Nanobody variants against an IraD/Gp25-like domain-containing protein

Target, a gammaproteobacterial IraD/Gp25-like domain-containing protein, possibly a single domain of it: MDKNFLGNGVNYPFSFSKGIVKSSEGDDLIAQSIMQILSTRKGERVMRPDYGCGINELVFEANNTALATQFEFLVQDAIGKFEPRVELTSVRVEKDAHNGNQLNICLEYIVKAVNSSRNLVYPFYLQGTSS

Starting nanobody, numbered sequentially rather than by an antibody scheme: DVQLVESGGGSVQAGGSLRLSCAASGRTSGINGFAWFRQAPGKEREFVVAIRRSDGDTSYADSVKGRFTISVDNAKDTVYLQMNSLKPEDTAVYYCAANGLRRRGGGTQSYWGLGTQVTVSS

In silico complex, binder last:
Amino acid sequence: MDKNFLGNGVNYPFSFSKGIVKSSEGDDLIAQSIMQILSTRKGERVMRPDYGCGINELVFEANNTALATQFEFLVQDAIGKFEPRVELTSVRVEKDAHNGNQLNICLEYIVKAVNSSRNLVYPFYLQGTSS
Amino acid sequence: DVQLVESGGGSVQAGGSLRLSCAASGRTSGINGFAWFRQAPGKEREFVVAIRRSDGDTSYADSVKGRFTISVDNAKDTVYLQMNSLKPEDTAVYYCAANGLRRRGGGTQSYWGLGTQVTVSS
Repeated sequence: MDKNFLGNGVNYPFSFSKGIVKSSEGDDLIAQSIMQILSTRKGERVMRPDYGCGINELVFEANNTALATQFEFLVQDAIGKFEPRVELTSVRVEKDAHNGNQLNICLEYIVKAVNSSRNLVYPFYLQGTSS
Repeated sequence: DVQLVESGGGSVQAGGSLRLSCAASGRTSGINGFAWFRQAPGKEREFVVAIRRSDGDTSYADSVKGRFTISVDNAKDTVYLQMNSLKPEDTAVYYCAANGLRRRGGGTQSYWGLGTQVTVSS
């Protein structure tokens, strides 16, 4: 029996002292790979010019609903091409509620080797607005 | 699930026009956006245009802006791409794509057609 809390039988609150659940090292590496793909501009790697994601060409675009739709397609294409260990089950791109220059790329995916569902939110910042 | 079938491809001379169609069938009520992509021989698949179904908001690649127009007939679940002033560099297989909301839990799933060939001769 885990004895992390005081008293007898209170089911709440646990686990804050262990705020980070020990994750699988394989899952961490896959998440890092996904973030690397999304953060790399195509052509940035001289020896691998096709690697990366097309969203990085769009930093000067206006933040409208069609751009979010475009991002969803580009993210699906890049992850499908460069991260074969996952199956994307959802890609949703939403404007951030508080920052008009930010899009939130929300991914759900299955790690194929262990058939395990995971989530990742990747913030993307547009550069086209001046003040 | 959603099935997408493209049609309208073919051969034209430079400066000509073509109109592509993409008929969606299946669980089309959950589709929130459509896009066209294209892939030329020896090149990576590239974005052409997207449209959000609910408000008609559009985003075009710079290479086609002013020449191509996307539209949607929501009653027929059909997306169109009007291609004017065609150039030899527009030669490619054109793919229709759709994003749909998952029935449970939110999020988006993408569906792709098999493509239709467009050839523009000089």

All structures and outcomes below are computed predictions, and none has been checked by experiment.

1. It would seem that changing the binder's glutamine 109 to aspartate, in CDR3, leaves predicted affinity lower than that of the parent sequence, meaning the best design so far. Gln109 has no steady contact with the target, yet with aspartate the binder cannot be placed reliably. The contacts do not explain the loss, and the substitution is dropped.

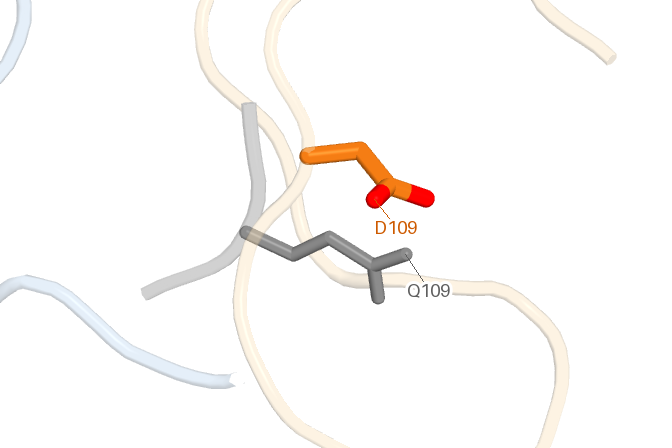
Glutamine 109 to aspartate, with the old side chain gray and the new one orange; target residues, blue in the close-ups, are too distant to be drawn here. In every panel, a dashed line is a polar contact in that particular model; the discussion ignores those that don't recur across predictions.

2. Status of serine 110 to glutamine, in CDR3: predicted affinity diminished versus the parent sequence. Ser110 only grazes Gln76 on a target helix, and the variant has no dependable binding mode. A longer polar side chain may be hard to bury here without suitable hydrogen-bond partners. Serine stays.

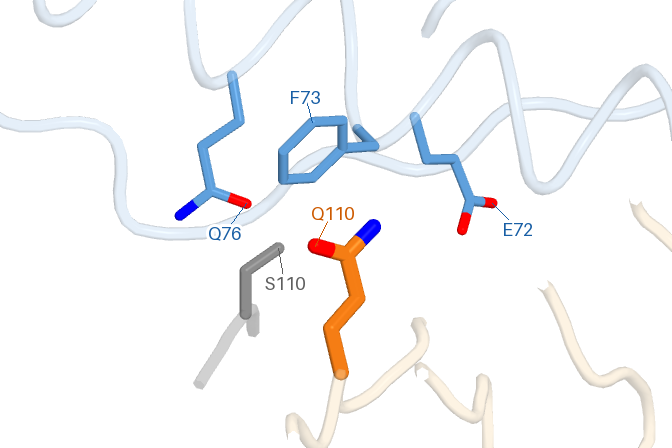
Serine 110 to glutamine, with target Glu72, Phe73 and Gln76.

3. The variant with asparagine 99 to phenylalanine, in CDR3, behaves in the prediction as a severely compromised binder. Asn99 hydrogen-bonds to target Glu72 and lies against Phe73, whereas Phe99 yields no credible complex. An aromatic ring might seem a natural partner for Phe73, but it cannot replace the amide's hydrogen bond and may not fit. The parent sequence is kept.

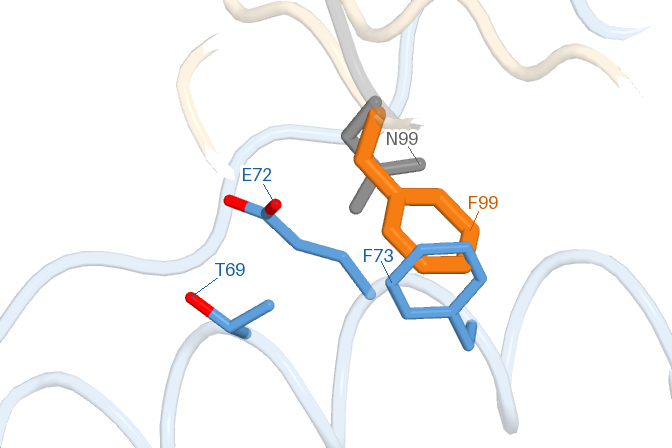
Asparagine 99 to phenylalanine, overlaid on the earlier design's pose, with target Thr69, Glu72 and Phe73.

4. It would seem that serine 59 to aspartate in CDR2, together with glycine 106 to serine in CDR3, leaves predicted affinity much lower. In the parent sequence, Ser59 rests on target Ala66 and hydrogen-bonds to Gln70, while Gly106 brushes Ser90 and Arg92. The variant's placement is uncertain. A charge against the helix or a less flexible loop could be responsible, but the two effects cannot be separated. Both substitutions are dropped.

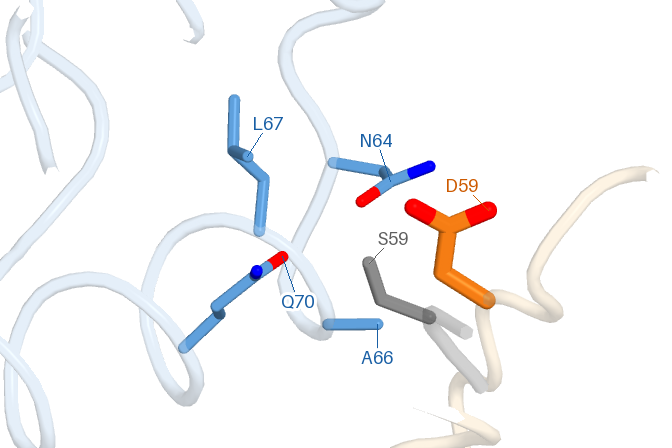
Serine 59 to aspartate, with target Asn64, Ala66, Leu67 and Gln70.

5. Status of aspartate 55 to asparagine, in CDR2: predicted affinity about equal to that of the parent sequence. Both side chains hydrogen-bond to target Thr65, which suggests that this contact does not need a negative charge. Elsewhere, the backbone hydrogen bond between binder Thr108 and target Val91 disappears with little apparent cost. With nothing gained, Asp55 stays.

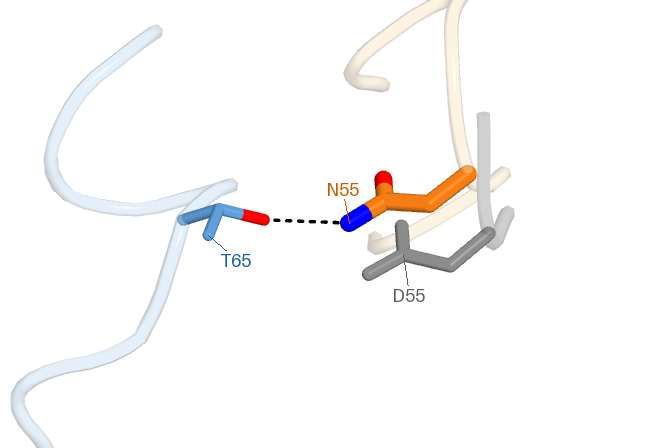
Aspartate 55 to asparagine, with target Thr65.

6. The variant with serine 110 to asparagine is modelled as a weaker binder than the parent sequence. Serine's faint contact with target Gln76 gives way to a complex that cannot be trusted. Asparagine is shorter than glutamine and also loses ground, so the amide they share may be the difficulty, rather than length. The substitution is not kept.

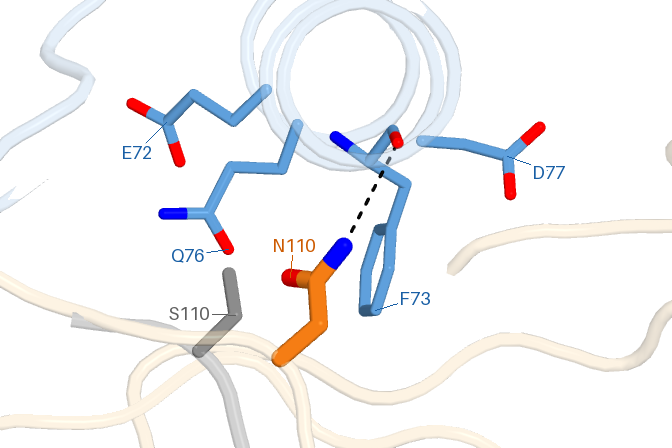
Serine 110 to asparagine, with target Glu72, Phe73, Gln76 and Asp77.

7. It would seem that aspartate 57 to isoleucine, in CDR2, leaves predicted affinity lower. Asp57 sits against target Asn64 and hydrogen-bonds to Thr65, and with isoleucine no clear binding mode emerges. A hydrocarbon side chain cannot accept that hydrogen bond, so it is probably a poor match for this polar patch. The parent sequence stands.

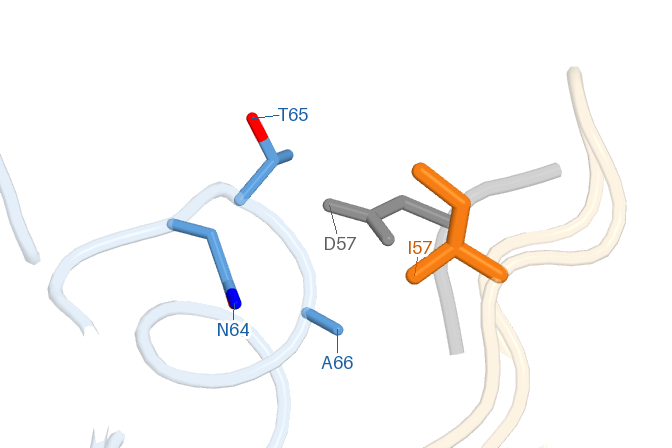
Aspartate 57 to isoleucine, with target Asn64, Thr65 and Ala66.

8. Status of threonine 108 to valine, in CDR3: predicted affinity improved over the parent sequence. Thr108 bonds to the backbone of Val91, on a target strand, through both its own backbone and its side chain. Valine has nearly the same shape, with a methyl replacing the hydroxyl. It keeps the backbone pairing and trades the side-chain bond for packing against target Glu72. Elsewhere, binder Ala50 meets target Gln70, Asn99 hydrogen-bonds to Gln76, and the Gly105 backbone bonds to Arg92, while binder Trp112 leaves Phe73. The hydroxyl appears dispensable, and the gain may come from these small adjustments together. Val108 is carried forward.

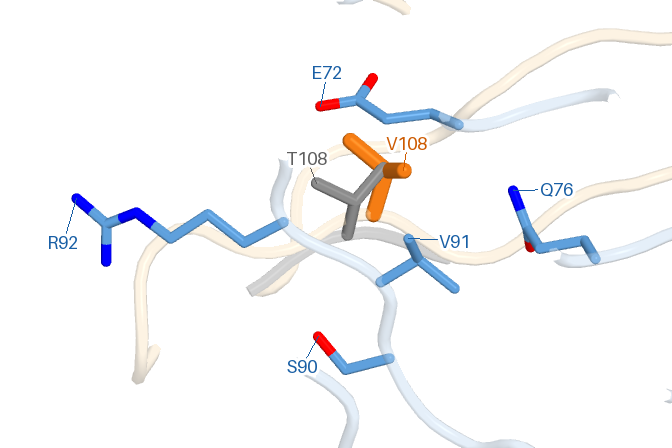
Threonine 108 to valine, with target Glu72, Gln76, Ser90, Val91 and Arg92.

9. The variant with glycine 100 to threonine, in CDR3, behaves as an improved binder in the prediction. Gly100 has no lasting contact, whereas the Thr100 backbone hydrogen-bonds to target Gln76. The binder also shifts: its Asn32 bonds to Gln76, its Ala50 packs against Thr69, and its Arg52 forms a salt bridge with Glu72. Framework Glu44 loses a salt bridge with target Lys81 but also escapes the like charge of Asp50. Because the new bond at position 100 uses the backbone, threonine may help by restricting the loop to a useful shape. Thr100 joins the parent sequence.

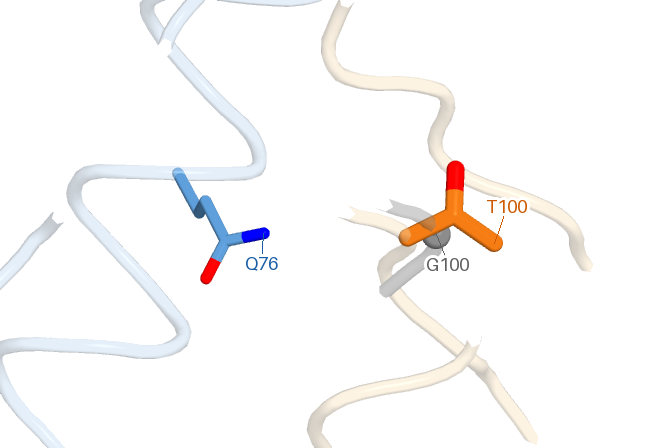
Glycine 100 to threonine, with the old binder overlaid on the new pose and target Gln76 shown.

10. It would seem that glycine 107 to proline, in CDR3, leaves predicted affinity much lower. Gly107 makes no steady contact, and proline only skims target Glu87 and Leu88. The binder moves, bringing its Ser59 onto target Ala66 but losing the contacts of its Asn32 with Gln76, Phe37 with Leu74, and the Asp57 backbone with Thr69. Proline probably redirects the loop, and in this sequence little makes up for the losses. Glycine stays.

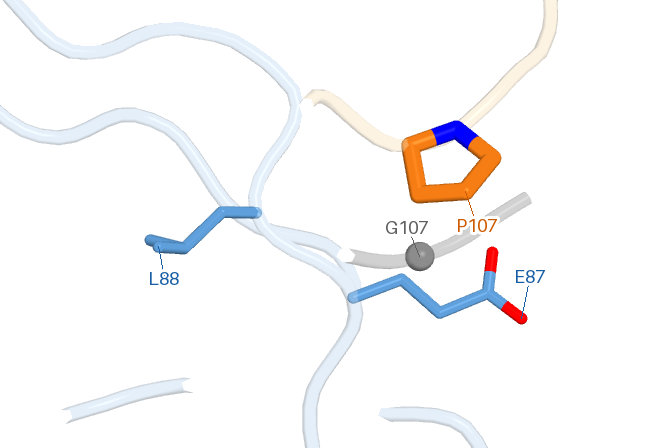
Glycine 107 to proline, with target Glu87 and Leu88.

11. Status of alanine 35 to glutamate, in CDR1: predicted affinity sharply diminished versus the parent sequence. Ala35 is one of the binder residues that pack around target Phe73, and the glutamate variant finds no convincing fit. The likely cause is a larger, charged side chain forced against an aromatic ring, where it would be cut off from water. Ala35 is retained.

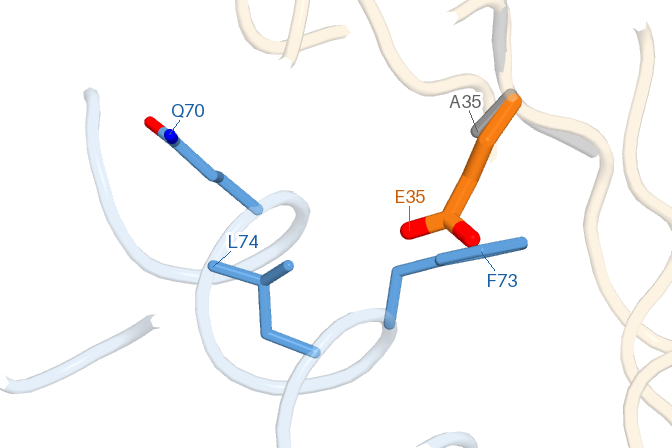
Alanine 35 to glutamate, overlaid on the earlier design's pose, with target Gln70, Phe73 and Leu74.

12. The variant with arginine 103 to tyrosine, in CDR3, is predicted to bind about as well as the parent sequence. Arg103 has no regular partner in this pose, and tyrosine makes only a glancing contact with target Glu87. Neither side chain seems to contribute much at this stage, and Arg103 stays.

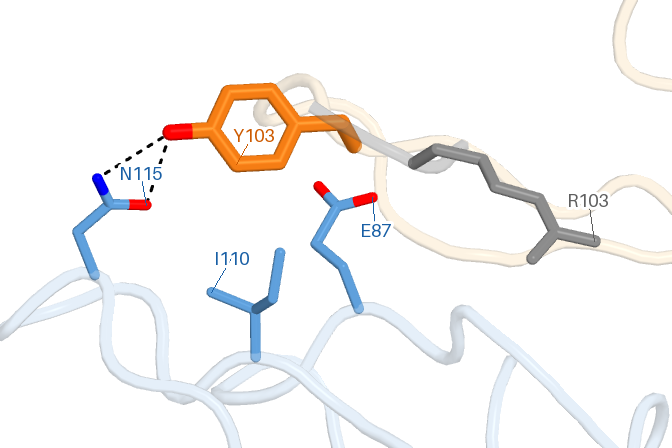
Arginine 103 to tyrosine, with the old binder overlaid on the new pose and target Glu87, Ile110 and Asn115 shown.

13. It would seem that asparagine 99 to alanine leaves predicted affinity far lower. In the current parent sequence, Asn99 hydrogen-bonds to the backbone of target Phe73 and packs against Phe73 and Gln76. With alanine, the binder's position becomes unreliable. A smaller and a larger nonpolar residue have now both fared very poorly, which suggests that the site needs asparagine's hydrogen bonding, perhaps along with its size. Asn99 is kept.

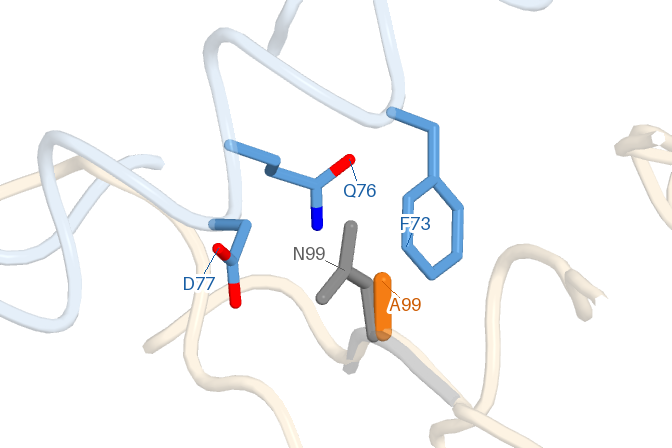
Asparagine 99 to alanine, overlaid on the earlier design's pose, with target Phe73, Gln76 and Asp77.

14. Status of glycine 33 to alanine, in CDR1: predicted affinity improved over the parent sequence. Glycine scarcely reaches target Phe73, whereas alanine packs against it. The added methyl plausibly fills a small gap beside the ring without introducing charge or much bulk. Ala33 is carried forward alongside Thr100 and Val108.

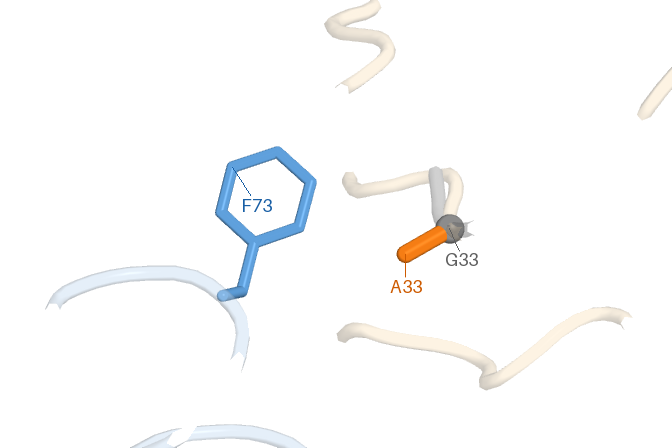
Glycine 33 to alanine, with target Phe73.

15. The variant with glutamine 109 to aspartate, now made in the updated parent sequence, is modelled as a greatly compromised binder. As before, Gln109 has no consistent target contact and the aspartate variant has no trustworthy pose. An effect on loop shape, or repulsion from the target's acidic residues, is possible, but the contacts establish neither. Gln109 stays.

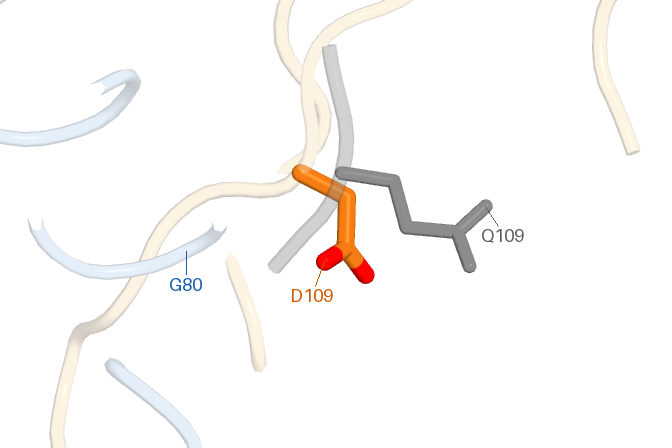
Glutamine 109 to aspartate, overlaid on the earlier design's pose, with target Gly80.

16. It would seem that glycine 107 to proline, with Ala33 now present, leaves predicted affinity much lower. Gly107 lightly touches target Lys112, while proline packs on Glu87 in a shifted pose. Binder Arg52 gains a hydrogen bond to target Thr69, Ser59 meets Ala66, and Val108 pairs its backbone with Leu88. Arg52 also moves away from the like charge of target Arg92, but it loses its salt bridge with Glu72, and binder Asn32 loses its bond to Gln76. The new contacts apparently do not repay those given up along the helix. The parent sequence is unchanged.

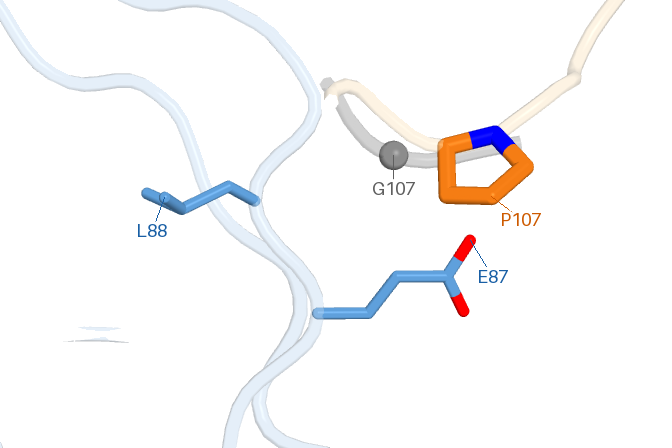
Glycine 107 to proline, with the old binder overlaid on the new pose and target Glu87 and Leu88 shown.

17. Status of arginine 52 to serine in CDR2, combined with glycine 107 to proline: predicted affinity greatly diminished versus the parent sequence. Serine can neither form Arg52's salt bridge with target Glu72 nor repel nearby Arg92, and the variant has no well-defined placement. Proline alone is already very costly in this background, so serine's own effect is unknown, except that it offers no rescue. Neither substitution is kept.

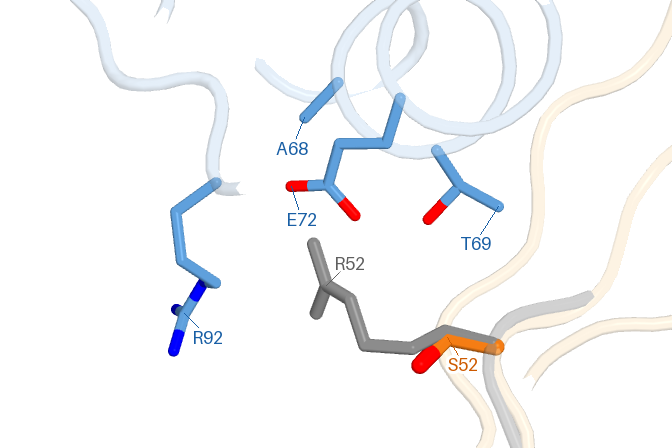
Arginine 52 to serine, overlaid on the earlier design's pose, with target Ala68, Thr69, Glu72 and Arg92.

18. The variant with glycine 107 to proline and serine 110 to isoleucine behaves in the prediction as an improved binder. Pro107 makes no steady contact, giving up glycine's light touch on target Lys112. Ser110 hydrogen-bonds to target Asp77 in the parent sequence, whereas Ile110 packs across Phe73, Gln76 and Asp77. The binder shifts so that its Asp57 hydrogen-bonds to Thr65 and the Ala66 backbone, and its Ser59 rests on Ala66. It loses the contacts of its Asn32 with Gln76, Phe37 with Leu74, and Arg52 with Glu72. Since proline alone is much worse in the same parent sequence, isoleucine makes the difference, probably by covering the helix with a nonpolar surface that the amides tried earlier could not provide. Isoleucine is not tested alone, so whether proline helps or is merely tolerated remains open. Both substitutions are kept.

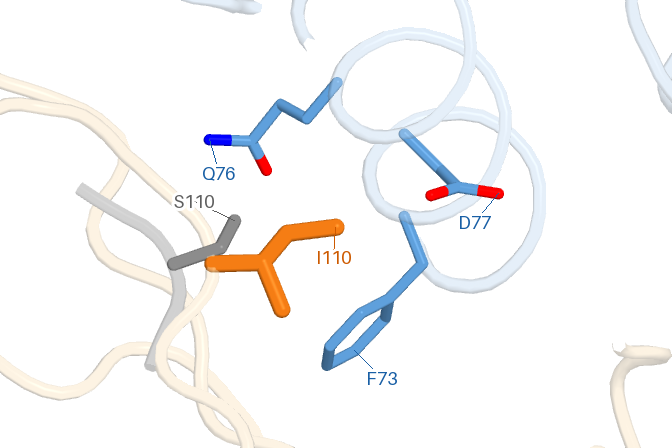
Serine 110 to isoleucine, with the old binder overlaid on the new pose and target Phe73, Gln76 and Asp77 shown.

This last variant is the best design overall, with a confidently modelled interface and a predicted affinity far above that of the start. It carries Ala33, Thr100, Pro107, Val108 and Ile110.

Final sequence: DVQLVESGGGSVQAGGSLRLSCAASGRTSGINAFAWFRQAPGKEREFVVAIRRSDGDTSYADSVKGRFTISVDNAKDTVYLQMNSLKPEDTAVYYCAANTLRRRGGPVQIYWGLGTQVTVSS

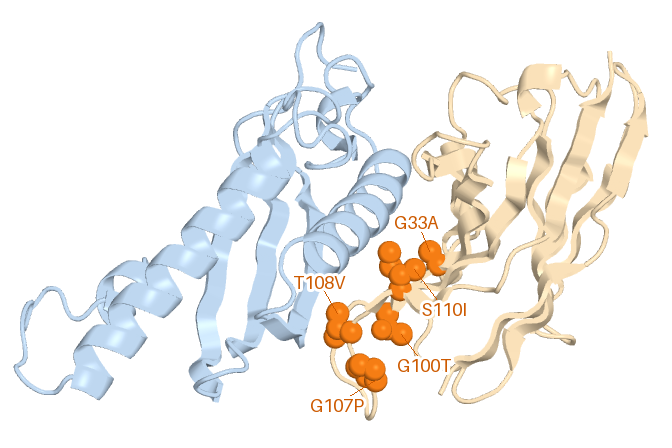
The whole final complex, with the target pale blue, the binder pale orange and the side chains that differ from the start as orange spheres.

The predictions favor a binder built around the target's helical Phe73. In the final design, binder Ala33, Ala35, Phe37, Ala50, Asn99 and Ile110 surround this ring. Small nonpolar side chains suit positions 33 and 35, and isoleucine suits position 110, at least in the company of Pro107. Position 99 favors asparagine, which both packs on the ring and hydrogen-bonds to target Gln76, a residue also held by the backbone of binder Thr100.

Toward target Thr65, Ala66 and Gln70, the predictions favor compact hydrogen-bonding residues in CDR2, as supplied by Asp57 and Ser59, while position 55 accepts aspartate or asparagine. CDR3 also lies along the target strand. There the backbones of binder Leu101 and Arg103 pair with Val91 and Thr89, Arg103 forms a salt bridge with Glu87, and nonpolar Val108 packs on Leu88 and Thr89. Framework Arg45 adds a salt bridge with target Asp77. These strand and salt-bridge contacts describe the final model and are not individually tested in it.

The predictions disfavor glutamate at binder position 35, isoleucine at 57, phenylalanine or alanine at 99, aspartate at 109, amide side chains at 110, and proline at 107 without Ile110. That last dependence shows why a substitution should be judged in the sequence that will actually carry it.